# Side-chain swaps in a minibinder against cytokine receptor-like factor 2

A phenylalanine, set beside a proline in a loop, marked the site studied on the fibronectin type-III domain of human cytokine receptor-like factor 2. A helical minibinder of 65 residues met this loop and the neighboring strands. All structures and binding outcomes described here were predicted by computation, and none came from an assay.

Target sequence: KPSSPKHVRFSWHQDAVTVTCSDLSYGDLLYEVQYRSPFDTEWQSKQENTCNVTIEGLDAEKCYSFWVRVKAMEDVYGPDTYPSDWSEVTCWQR

Starting binder: SSEELMRKIKSAAQEVKEEINKLPAGSKTRAELEQAYKKVMASDNPKMKYALLMDLLEEAKRANQ

Predicted complex (target, then binder):
């Protein structure tokens, strides 16, 4: 089970956000961002193999809440791996 | 603390309802915000529920501008 993401930072651009955090010292990890506005029924998710995730196409007129976790790559560490706990929630208001 | 978070949720939910109720009864905007409120309150995770309530409060305040 990986550690929760540390030093999570958000960099805001017009209708996009870039999420970064401290990479862990061991490899073969995925960094997953989940986000949602209060009008959405389902969570949206995007992941990358480094802690540098850019989400595009956000509705600039909506507020969103985000959190981040780390997952071990299943094809490297096996199917019974567990994700980290989520980071603290970060809110975006236009 | 878990108790503090639950109090924040209760307070935020009340503020959201009060702000939505400032909109005209039967308006489309009020109906949309009421539907969003139900979706947010159905969330199982308290930290995210609180965050979404604060997001929704901002949306309701903007609708009343």
């Amino acid at each position: 089970k990986p550690s929760s993401p540390k030093h999570v930072r958000f960099s805001w651009h017009q209708d996009a956000v870039t999420v970064t955090c401290s990479d862990l010292s061991y490899g073969d990890l995925l960094y997953e961002v989940q986000y949602r506005s209060p009008f959405d029924t389902e969570w949206q998710s995007k992941q990358e193999n480094t802690c540098n995730v850019t989400i595009e196409g956000l509705d600039a007129e909506k507020c969103y809440s985000f959190w981040v976790r780390v997952k071990a790559m299943e094809d490297v560490y096996g199917p019974d791996t567990y994700p980290s706990d989520w980071s603290e929630v970060t809110c975006w208001q236009r | 603390s878990s108790e503090e978070l639950m109090r924040k949720i209760k307070s935020a939910a009340q503020e959201v309802k009060e702000e939505i109720n400032k909109l005209p009864a039967g308006s489309k905007t009020r109906a949309e915000l009421e539907q969003a409120y139900k979706k947010v309150m159905a969330s199982d995770n308290p930290k995210m529920k609180y965050a979404l309530l604060m997001d929704l409060l901002e949306e309701a305040k903007r609708a009343n501008q």

The binder's second and third helices flanked target Pro38 and Phe39, and the third also crossed target Cys63, Ser65 and Trp67. Each trial made one or two swaps in the best binder so far, called the parent, and was compared with it.

## Arg7Gln and Arg62Lys

Arg7Gln with Arg62Lys left predicted binding about the same, and the parent was kept. Position 7, in helix 1, had no lasting contact with the target in either form. In helix 3, binder Arg62 had rested against target Arg94 and hydrogen-bonded to its backbone, whereas lysine only grazed target Glu61 and Cys63. Separating two positive charges may have offset the lost bond.

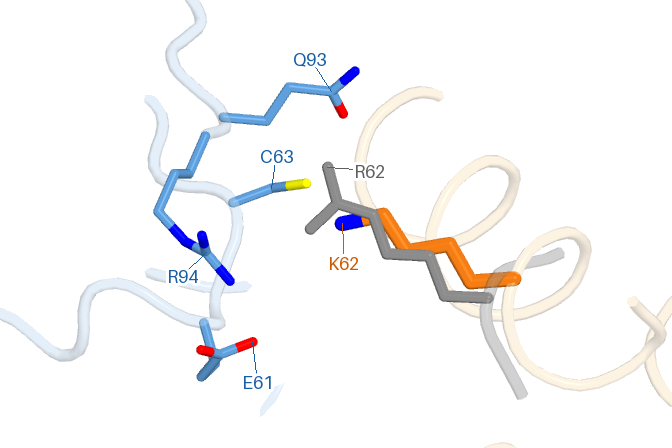
Arg62Lys is shown with the old side chain in gray, the new one in orange, and target Glu61, Cys63, Gln93 and Arg94 in blue. The close-ups each come from a single predicted structure, whose polar contacts are dashed; the discussion ignores those that don't recur across predictions.

## Met48Pro

Met48Pro was strongly disfavored by the calculation and was dropped. Early in helix 3, the methionine had spread across target Trp43, Ser65, Trp67 and Val89. The variant could not be placed reliably, which suggested that this particular parent depended on those contacts.

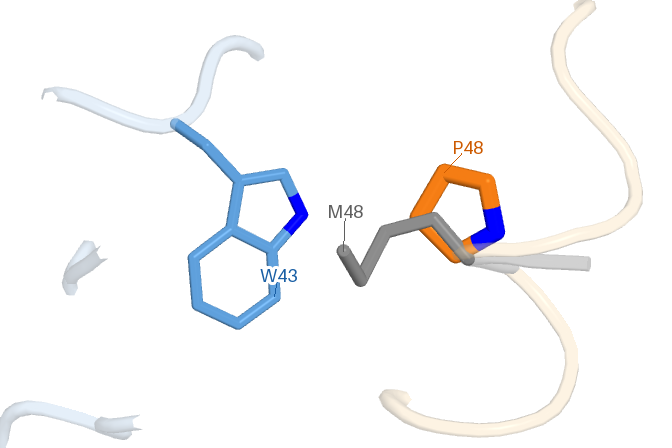
Met48Pro is shown near target Trp43, with the old binder laid onto the new pose.

## Lys39Glu

Lys39Glu brought a large predicted loss and was discarded. From helix 2, the lysine had hydrogen-bonded to target Thr41 and the backbone of target Phe39; with glutamate, no dependable complex emerged. A carboxylate cannot donate a hydrogen bond to a backbone carbonyl, a likely reason for the loss.

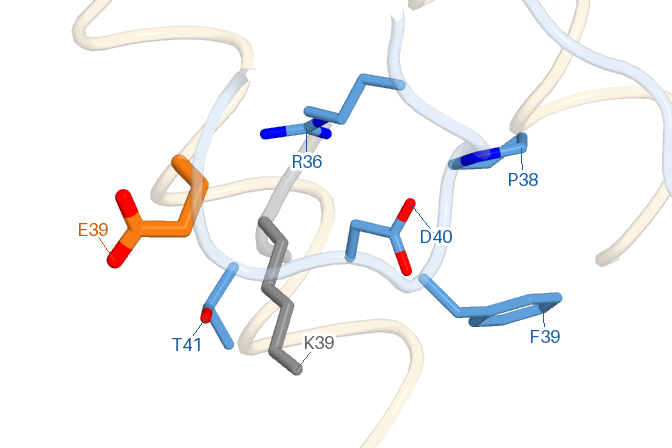
Lys39Glu is shown with target Arg36, Pro38, Phe39, Asp40 and Thr41.

## Leu33Asp and Met54Thr

Leu33Asp with Met54Thr underperformed in silico, so the parent stood. Binder Leu33, in helix 2, had lain against target Phe39, while binder Met54, in helix 3, only brushed target Gln93. The variant's placement was uncertain. Putting a charge beside the aromatic ring was a plausible cause, although neither swap was tried alone.

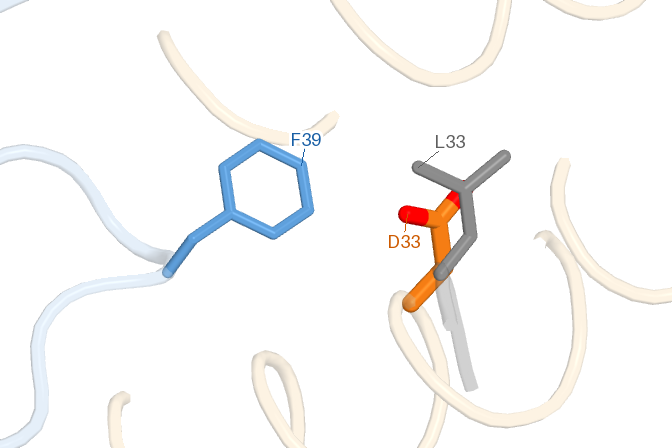
Leu33Asp is shown beside target Phe39.

## Lys39Arg and Glu58Phe

Together, Lys39Arg and Glu58Phe outperformed the parent in silico, and both were carried forward. Arginine kept the hydrogen bond to the backbone of target Phe39 and now leaned on target Thr41. In helix 3, phenylalanine met target Cys63 and Gln93, as glutamate had, perhaps covering them at a lower cost in shed water. Binder Arg62 ceased packing against target Arg94. The gain could not be assigned to either swap.

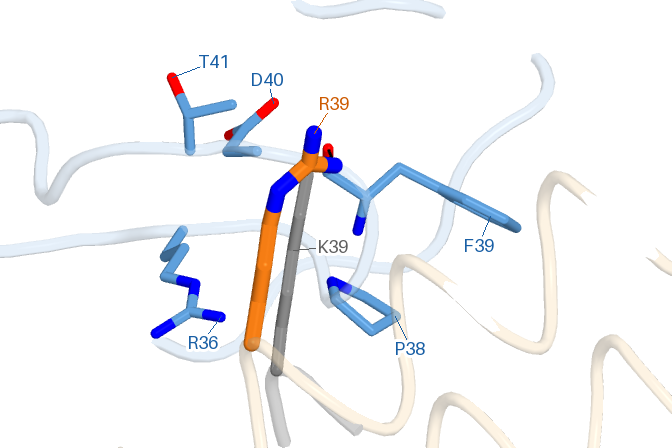
Lys39Arg is shown with target Arg36, Pro38, Phe39, Asp40 and Thr41.

## Met48Val

Met48Val made the design slightly less likely to bind, by the model, and was not kept. Valine retained target Trp43 and Trp67 but fell short of target Ser65 and Val89, and binder Leu52 lost touch with target Pro38. The branched side chain may have shifted the local packing a little.

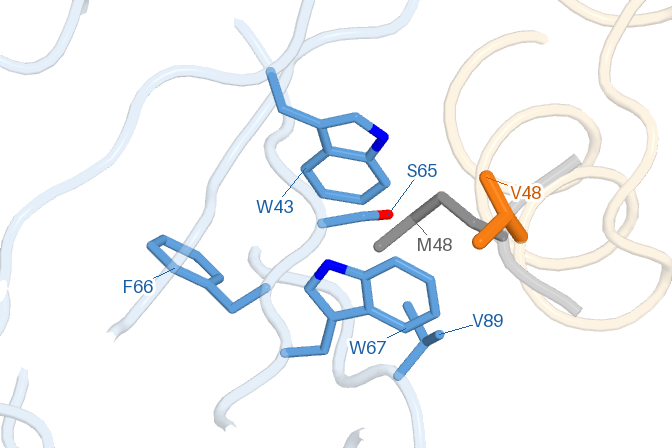
Met48Val is shown with target Trp43, Ser65, Phe66, Trp67 and Val89.

## Ser43Glu

Ser43Glu gave a predicted gain and entered the parent. The serine, in the loop between helices 2 and 3, had made no consistent contact, whereas glutamate just reached target Arg36 and Trp43. Attraction to the positive arginine may have helped, though such light contacts explained the gain only in part.

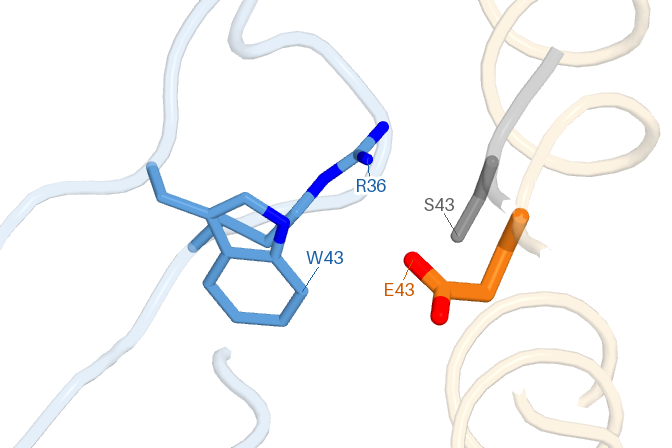
Ser43Glu is shown with target Arg36 and Trp43.

## Lys47Tyr

The calculation was indifferent to Lys47Tyr, and lysine stayed. In helix 3, its salt bridge to target Glu88 gave way to a glancing contact with target Val89. The bridge apparently contributed little, as is common for ion pairs open to water.

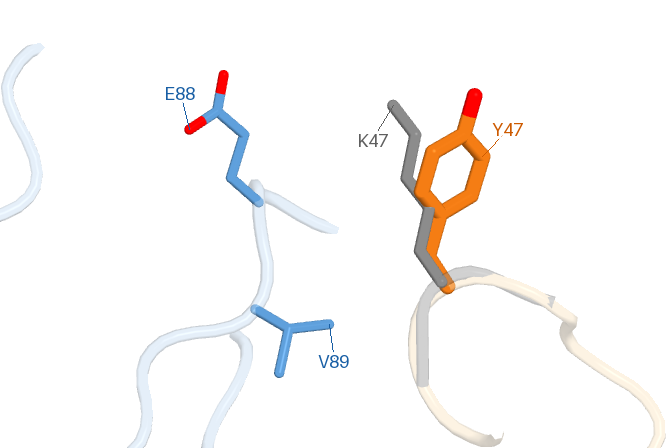
Lys47Tyr is shown with target Glu88 and Val89.

## Glu43Met and Asp55Tyr

Glu43Met with Asp55Tyr underperformed by a wide margin in silico, and both were dropped. Binder Asp55, midway along helix 3, had fitted against target Pro38 and Cys63 and hydrogen-bonded to target Ser65. The model found no convincing arrangement for the variant. Tyrosine may have been too bulky, but methionine also removed the charge near target Arg36, and the effects were not separated.

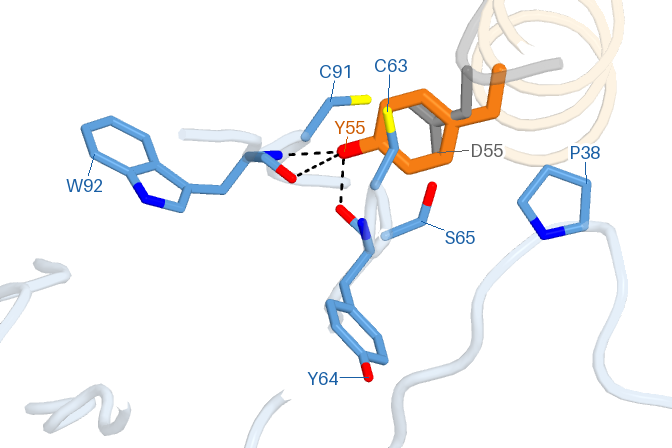
Asp55Tyr is shown with target Pro38, Cys63, Tyr64, Ser65, Cys91 and Trp92.

## Met48Pro in a later parent

Tried again, Met48Pro was favored by the calculation and was retained. Proline held target Trp43 and Trp67 while giving up target Ser65 and Val89. Binder Asn45 left target Trp67, and binder Glu43 gained a hydrogen bond to target Trp43. Proline is often tolerated in a helix's first turn, and here it may have steadied the preceding loop for that bond. The earlier parent lacked Glu43, as well as Arg39 and Phe58, which could explain the reversal.

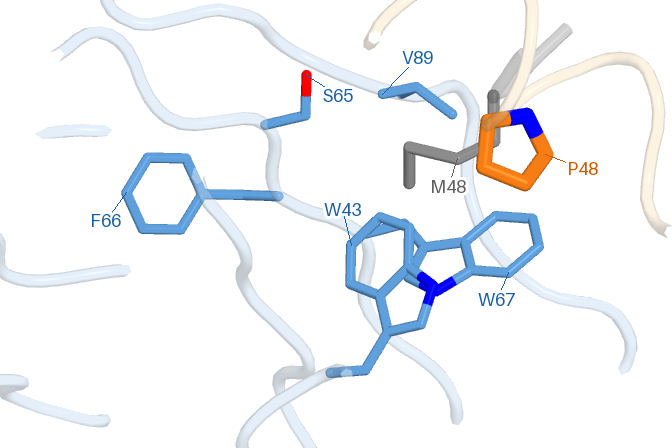
Met48Pro is shown with target Trp43, Ser65, Phe66, Trp67 and Val89.

## Phe58Gln

Phe58Gln produced a predicted loss, so phenylalanine remained. The ring had covered target Cys63, Gln93 and Arg94; glutamine lost Arg94 but added a hydrogen bond to Gln93. Binder Arg62 moved its bond from the target's Arg94 backbone to Gln93, binder Asp55 bonded to the target's Ser65 backbone, and binder Glu59 reached target Lys62. These additions apparently did not repay the loss of a broad aromatic surface.

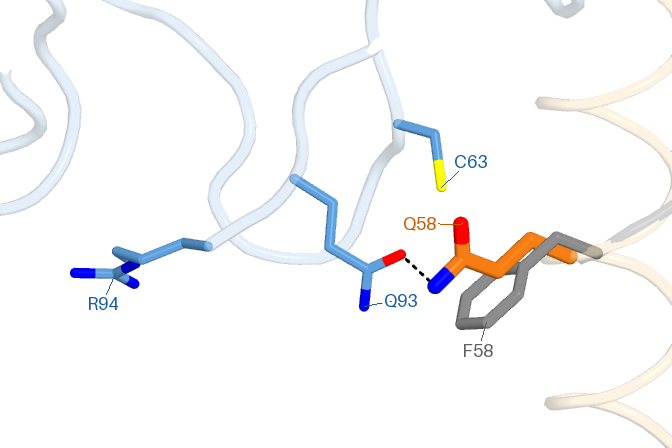
Phe58Gln is shown with target Cys63, Gln93 and Arg94.

## Phe58Glu and Glu59Ala

With Phe58Glu and Glu59Ala, the design was far less likely to bind, by the model, and was set aside. Position 58 lost steady contact with the target. Its helix 3 neighbor, now alanine, still met target Phe39 but neither touched target Cys63 nor bonded to its backbone. Binder Pro48 and Ala51 left target Trp67 and Val89, respectively, and binder Lys47 switched from target Glu88 to target Asp85 and Trp86. The helix seemed to have shifted, though neither swap could be blamed alone.

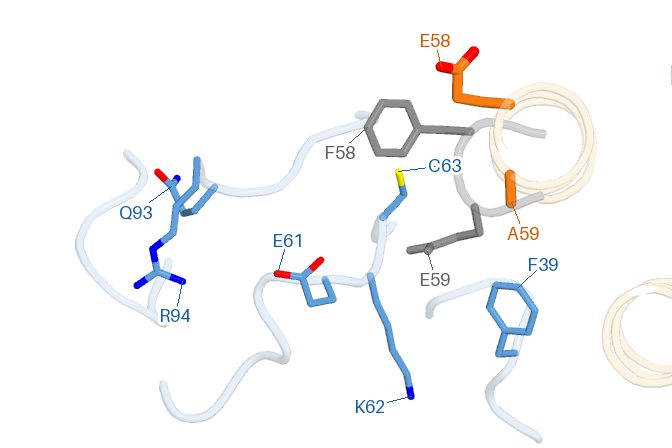
Glu59Ala and Phe58Glu are shown with target Phe39, Glu61, Lys62, Cys63, Gln93 and Arg94.

## Lys47Ile

Lys47Ile was about level with the parent in silico and was not adopted. Isoleucine gave up the salt bridge to target Glu88 and only skimmed target Trp67 and Val89, while binder Leu52 slipped off target Pro38. As with tyrosine, the bridge appeared dispensable.

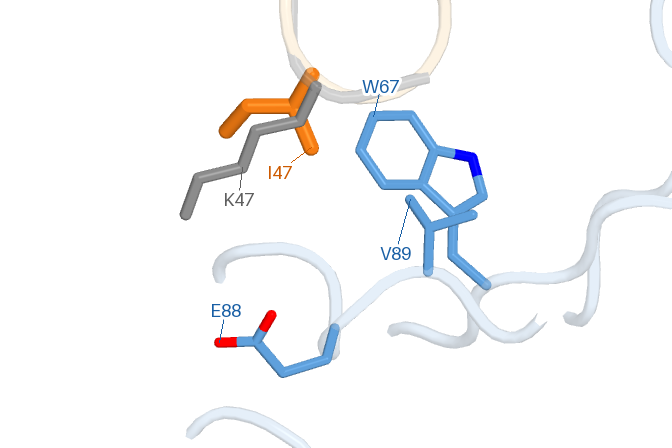
Lys47Ile is shown with target Trp67, Glu88 and Val89.

## Val40Tyr

Val40Tyr was heavily disfavored by the calculation, and valine stayed. This helix 2 residue had nestled against target Pro38, and with tyrosine the binder had no well-defined position. The space beside the proline was probably too tight for a large ring.

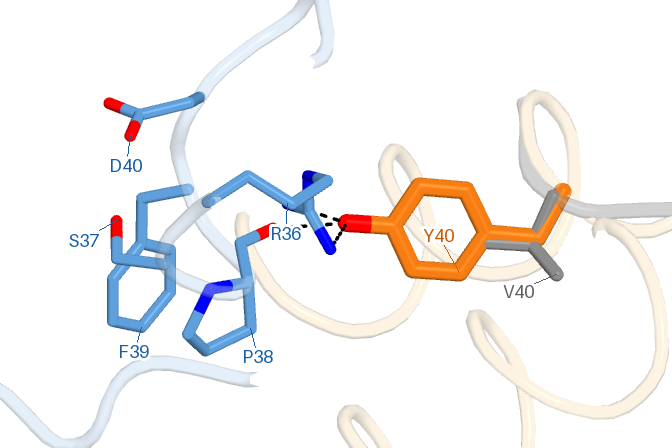
Val40Tyr is shown with target Arg36, Ser37, Pro38, Phe39 and Asp40, with the old binder laid onto the new pose.

## Asp55Ile

Asp55Ile underperformed in silico and was rejected. Isoleucine kept target Pro38 and Cys63 and added target Tyr64 and Cys91, but could not hydrogen-bond to target Ser65. Although binder Asn45, Pro48 and Leu52 gained contacts, binder Ala51 left target Val89, and binder Phe58 left target Cys63 and Gln93. The small, polar aspartate may have held the helix in register.

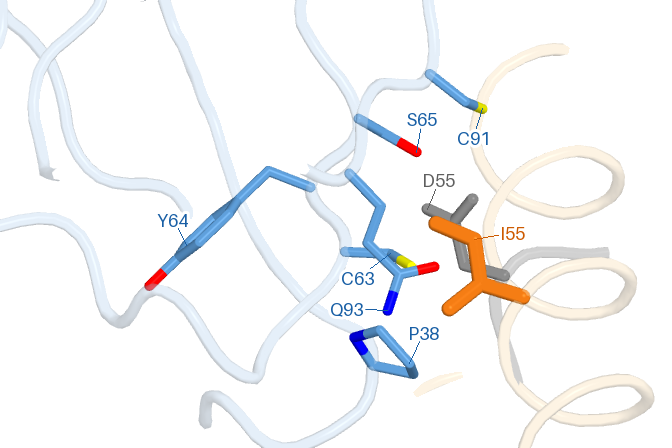
Asp55Ile is shown with target Pro38, Cys63, Tyr64, Ser65, Cys91 and Gln93.

## Met54Gln

Met54Gln yielded a slight predicted gain and was carried forward. Both side chains made only marginal contact with target Gln93, so the contacts did not explain the difference.

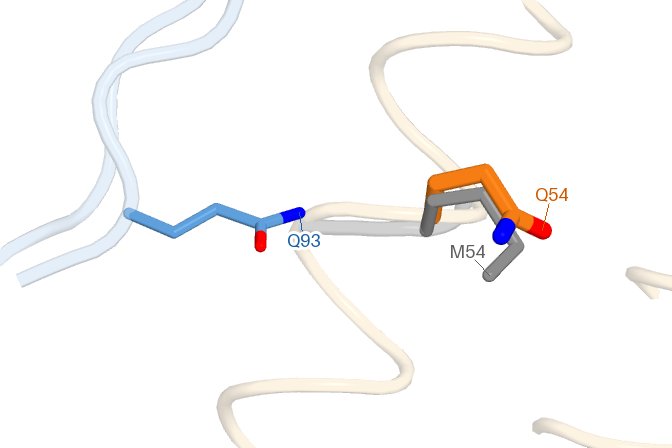
Met54Gln is shown beside target Gln93.

## Arg39His and Leu56Trp

Arg39His with Leu56Trp was disfavored by the calculation, leaving the parent in place. Histidine preserved the contact with target Thr41 and a main-chain hydrogen bond to target Arg36, but lost the bond to the backbone of target Phe39. In helix 3, tryptophan sat against target Pro38 as leucine had, while binder Leu52 lost that contact. Shorter reach at position 39, crowding at position 56, or both may have been responsible.

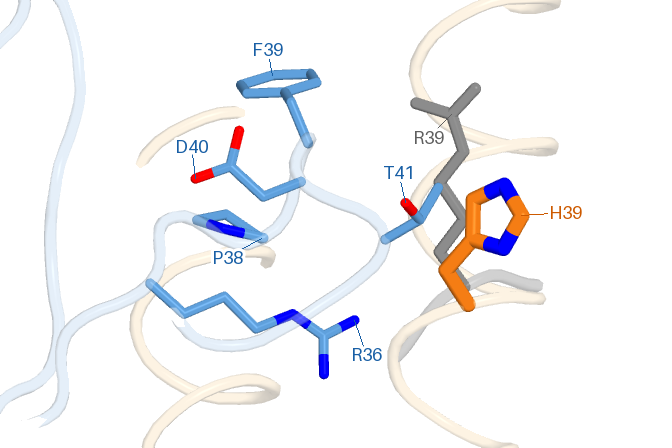
Arg39His is shown with target Arg36, Pro38, Phe39, Asp40 and Thr41.

## Leu52Asn

Leu52Asn caused a large predicted loss and was discarded. From helix 3, leucine had pressed against target Arg36 and Pro38; the variant gave no trustworthy complex. A shorter, polar amide was probably a poor match for the proline ring and the arginine's hydrocarbon stem.

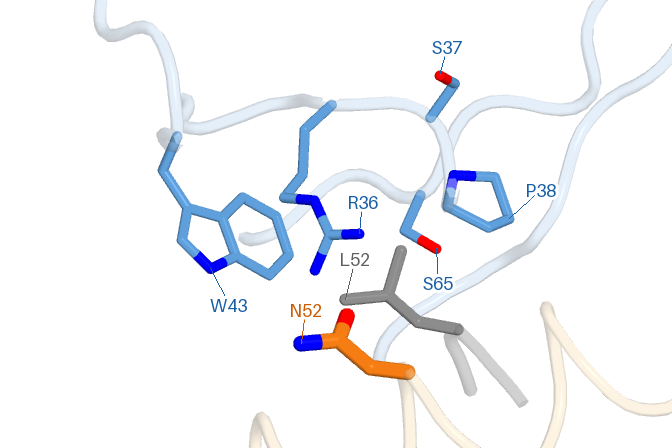
Leu52Asn is shown with target Arg36, Ser37, Pro38, Trp43 and Ser65.

## The final design and the target's preferences

The best design carried Lys39Arg, Ser43Glu, Met48Pro, Met54Gln and Glu58Phe. It far outperformed the start in silico, and its interface was predicted with confidence.

Final binder: SSEELMRKIKSAAQEVKEEINKLPAGSKTRAELEQAYKRVMAEDNPKPKYALLQDLLFEAKRANQ

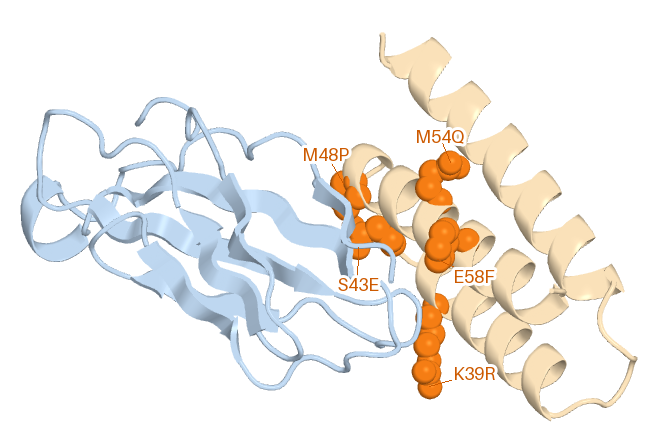
The final complex is shown with the target in pale blue, the binder in pale orange, and side chains that differ from the start as orange spheres.

The predictions favored a close nonpolar fit around the target's loop, with binder Leu33 and Ala36 on target Phe39, and binder Val40, Leu52 and Leu56 on target Pro38. On either side, they favored an aromatic ring at binder position 58, over target Cys63, Gln93 and Arg94, and, in the later parent only, proline at position 48 against target Trp43 and Trp67.

The preferred polar side chains each had a specific partner. A long, positive donor at binder position 39 reached the backbone of target Phe39, and glutamate at 43 formed a salt bridge with target Arg36 and a hydrogen bond with target Trp43. Aspartate at 55 bonded to target Ser65 and Gln93, and glutamate at 59 to the backbone of target Cys63. Binder positions 7, 47 and 62 tolerated the swaps tried.

The predictions argued against a negative charge at binder position 39, a large ring at 40, a polar amide at 52 or 58, and a nonpolar replacement at 55. Less directly, paired swaps also counted against charge at 33, bulk at 55 or 56, and a shortened side chain at 59.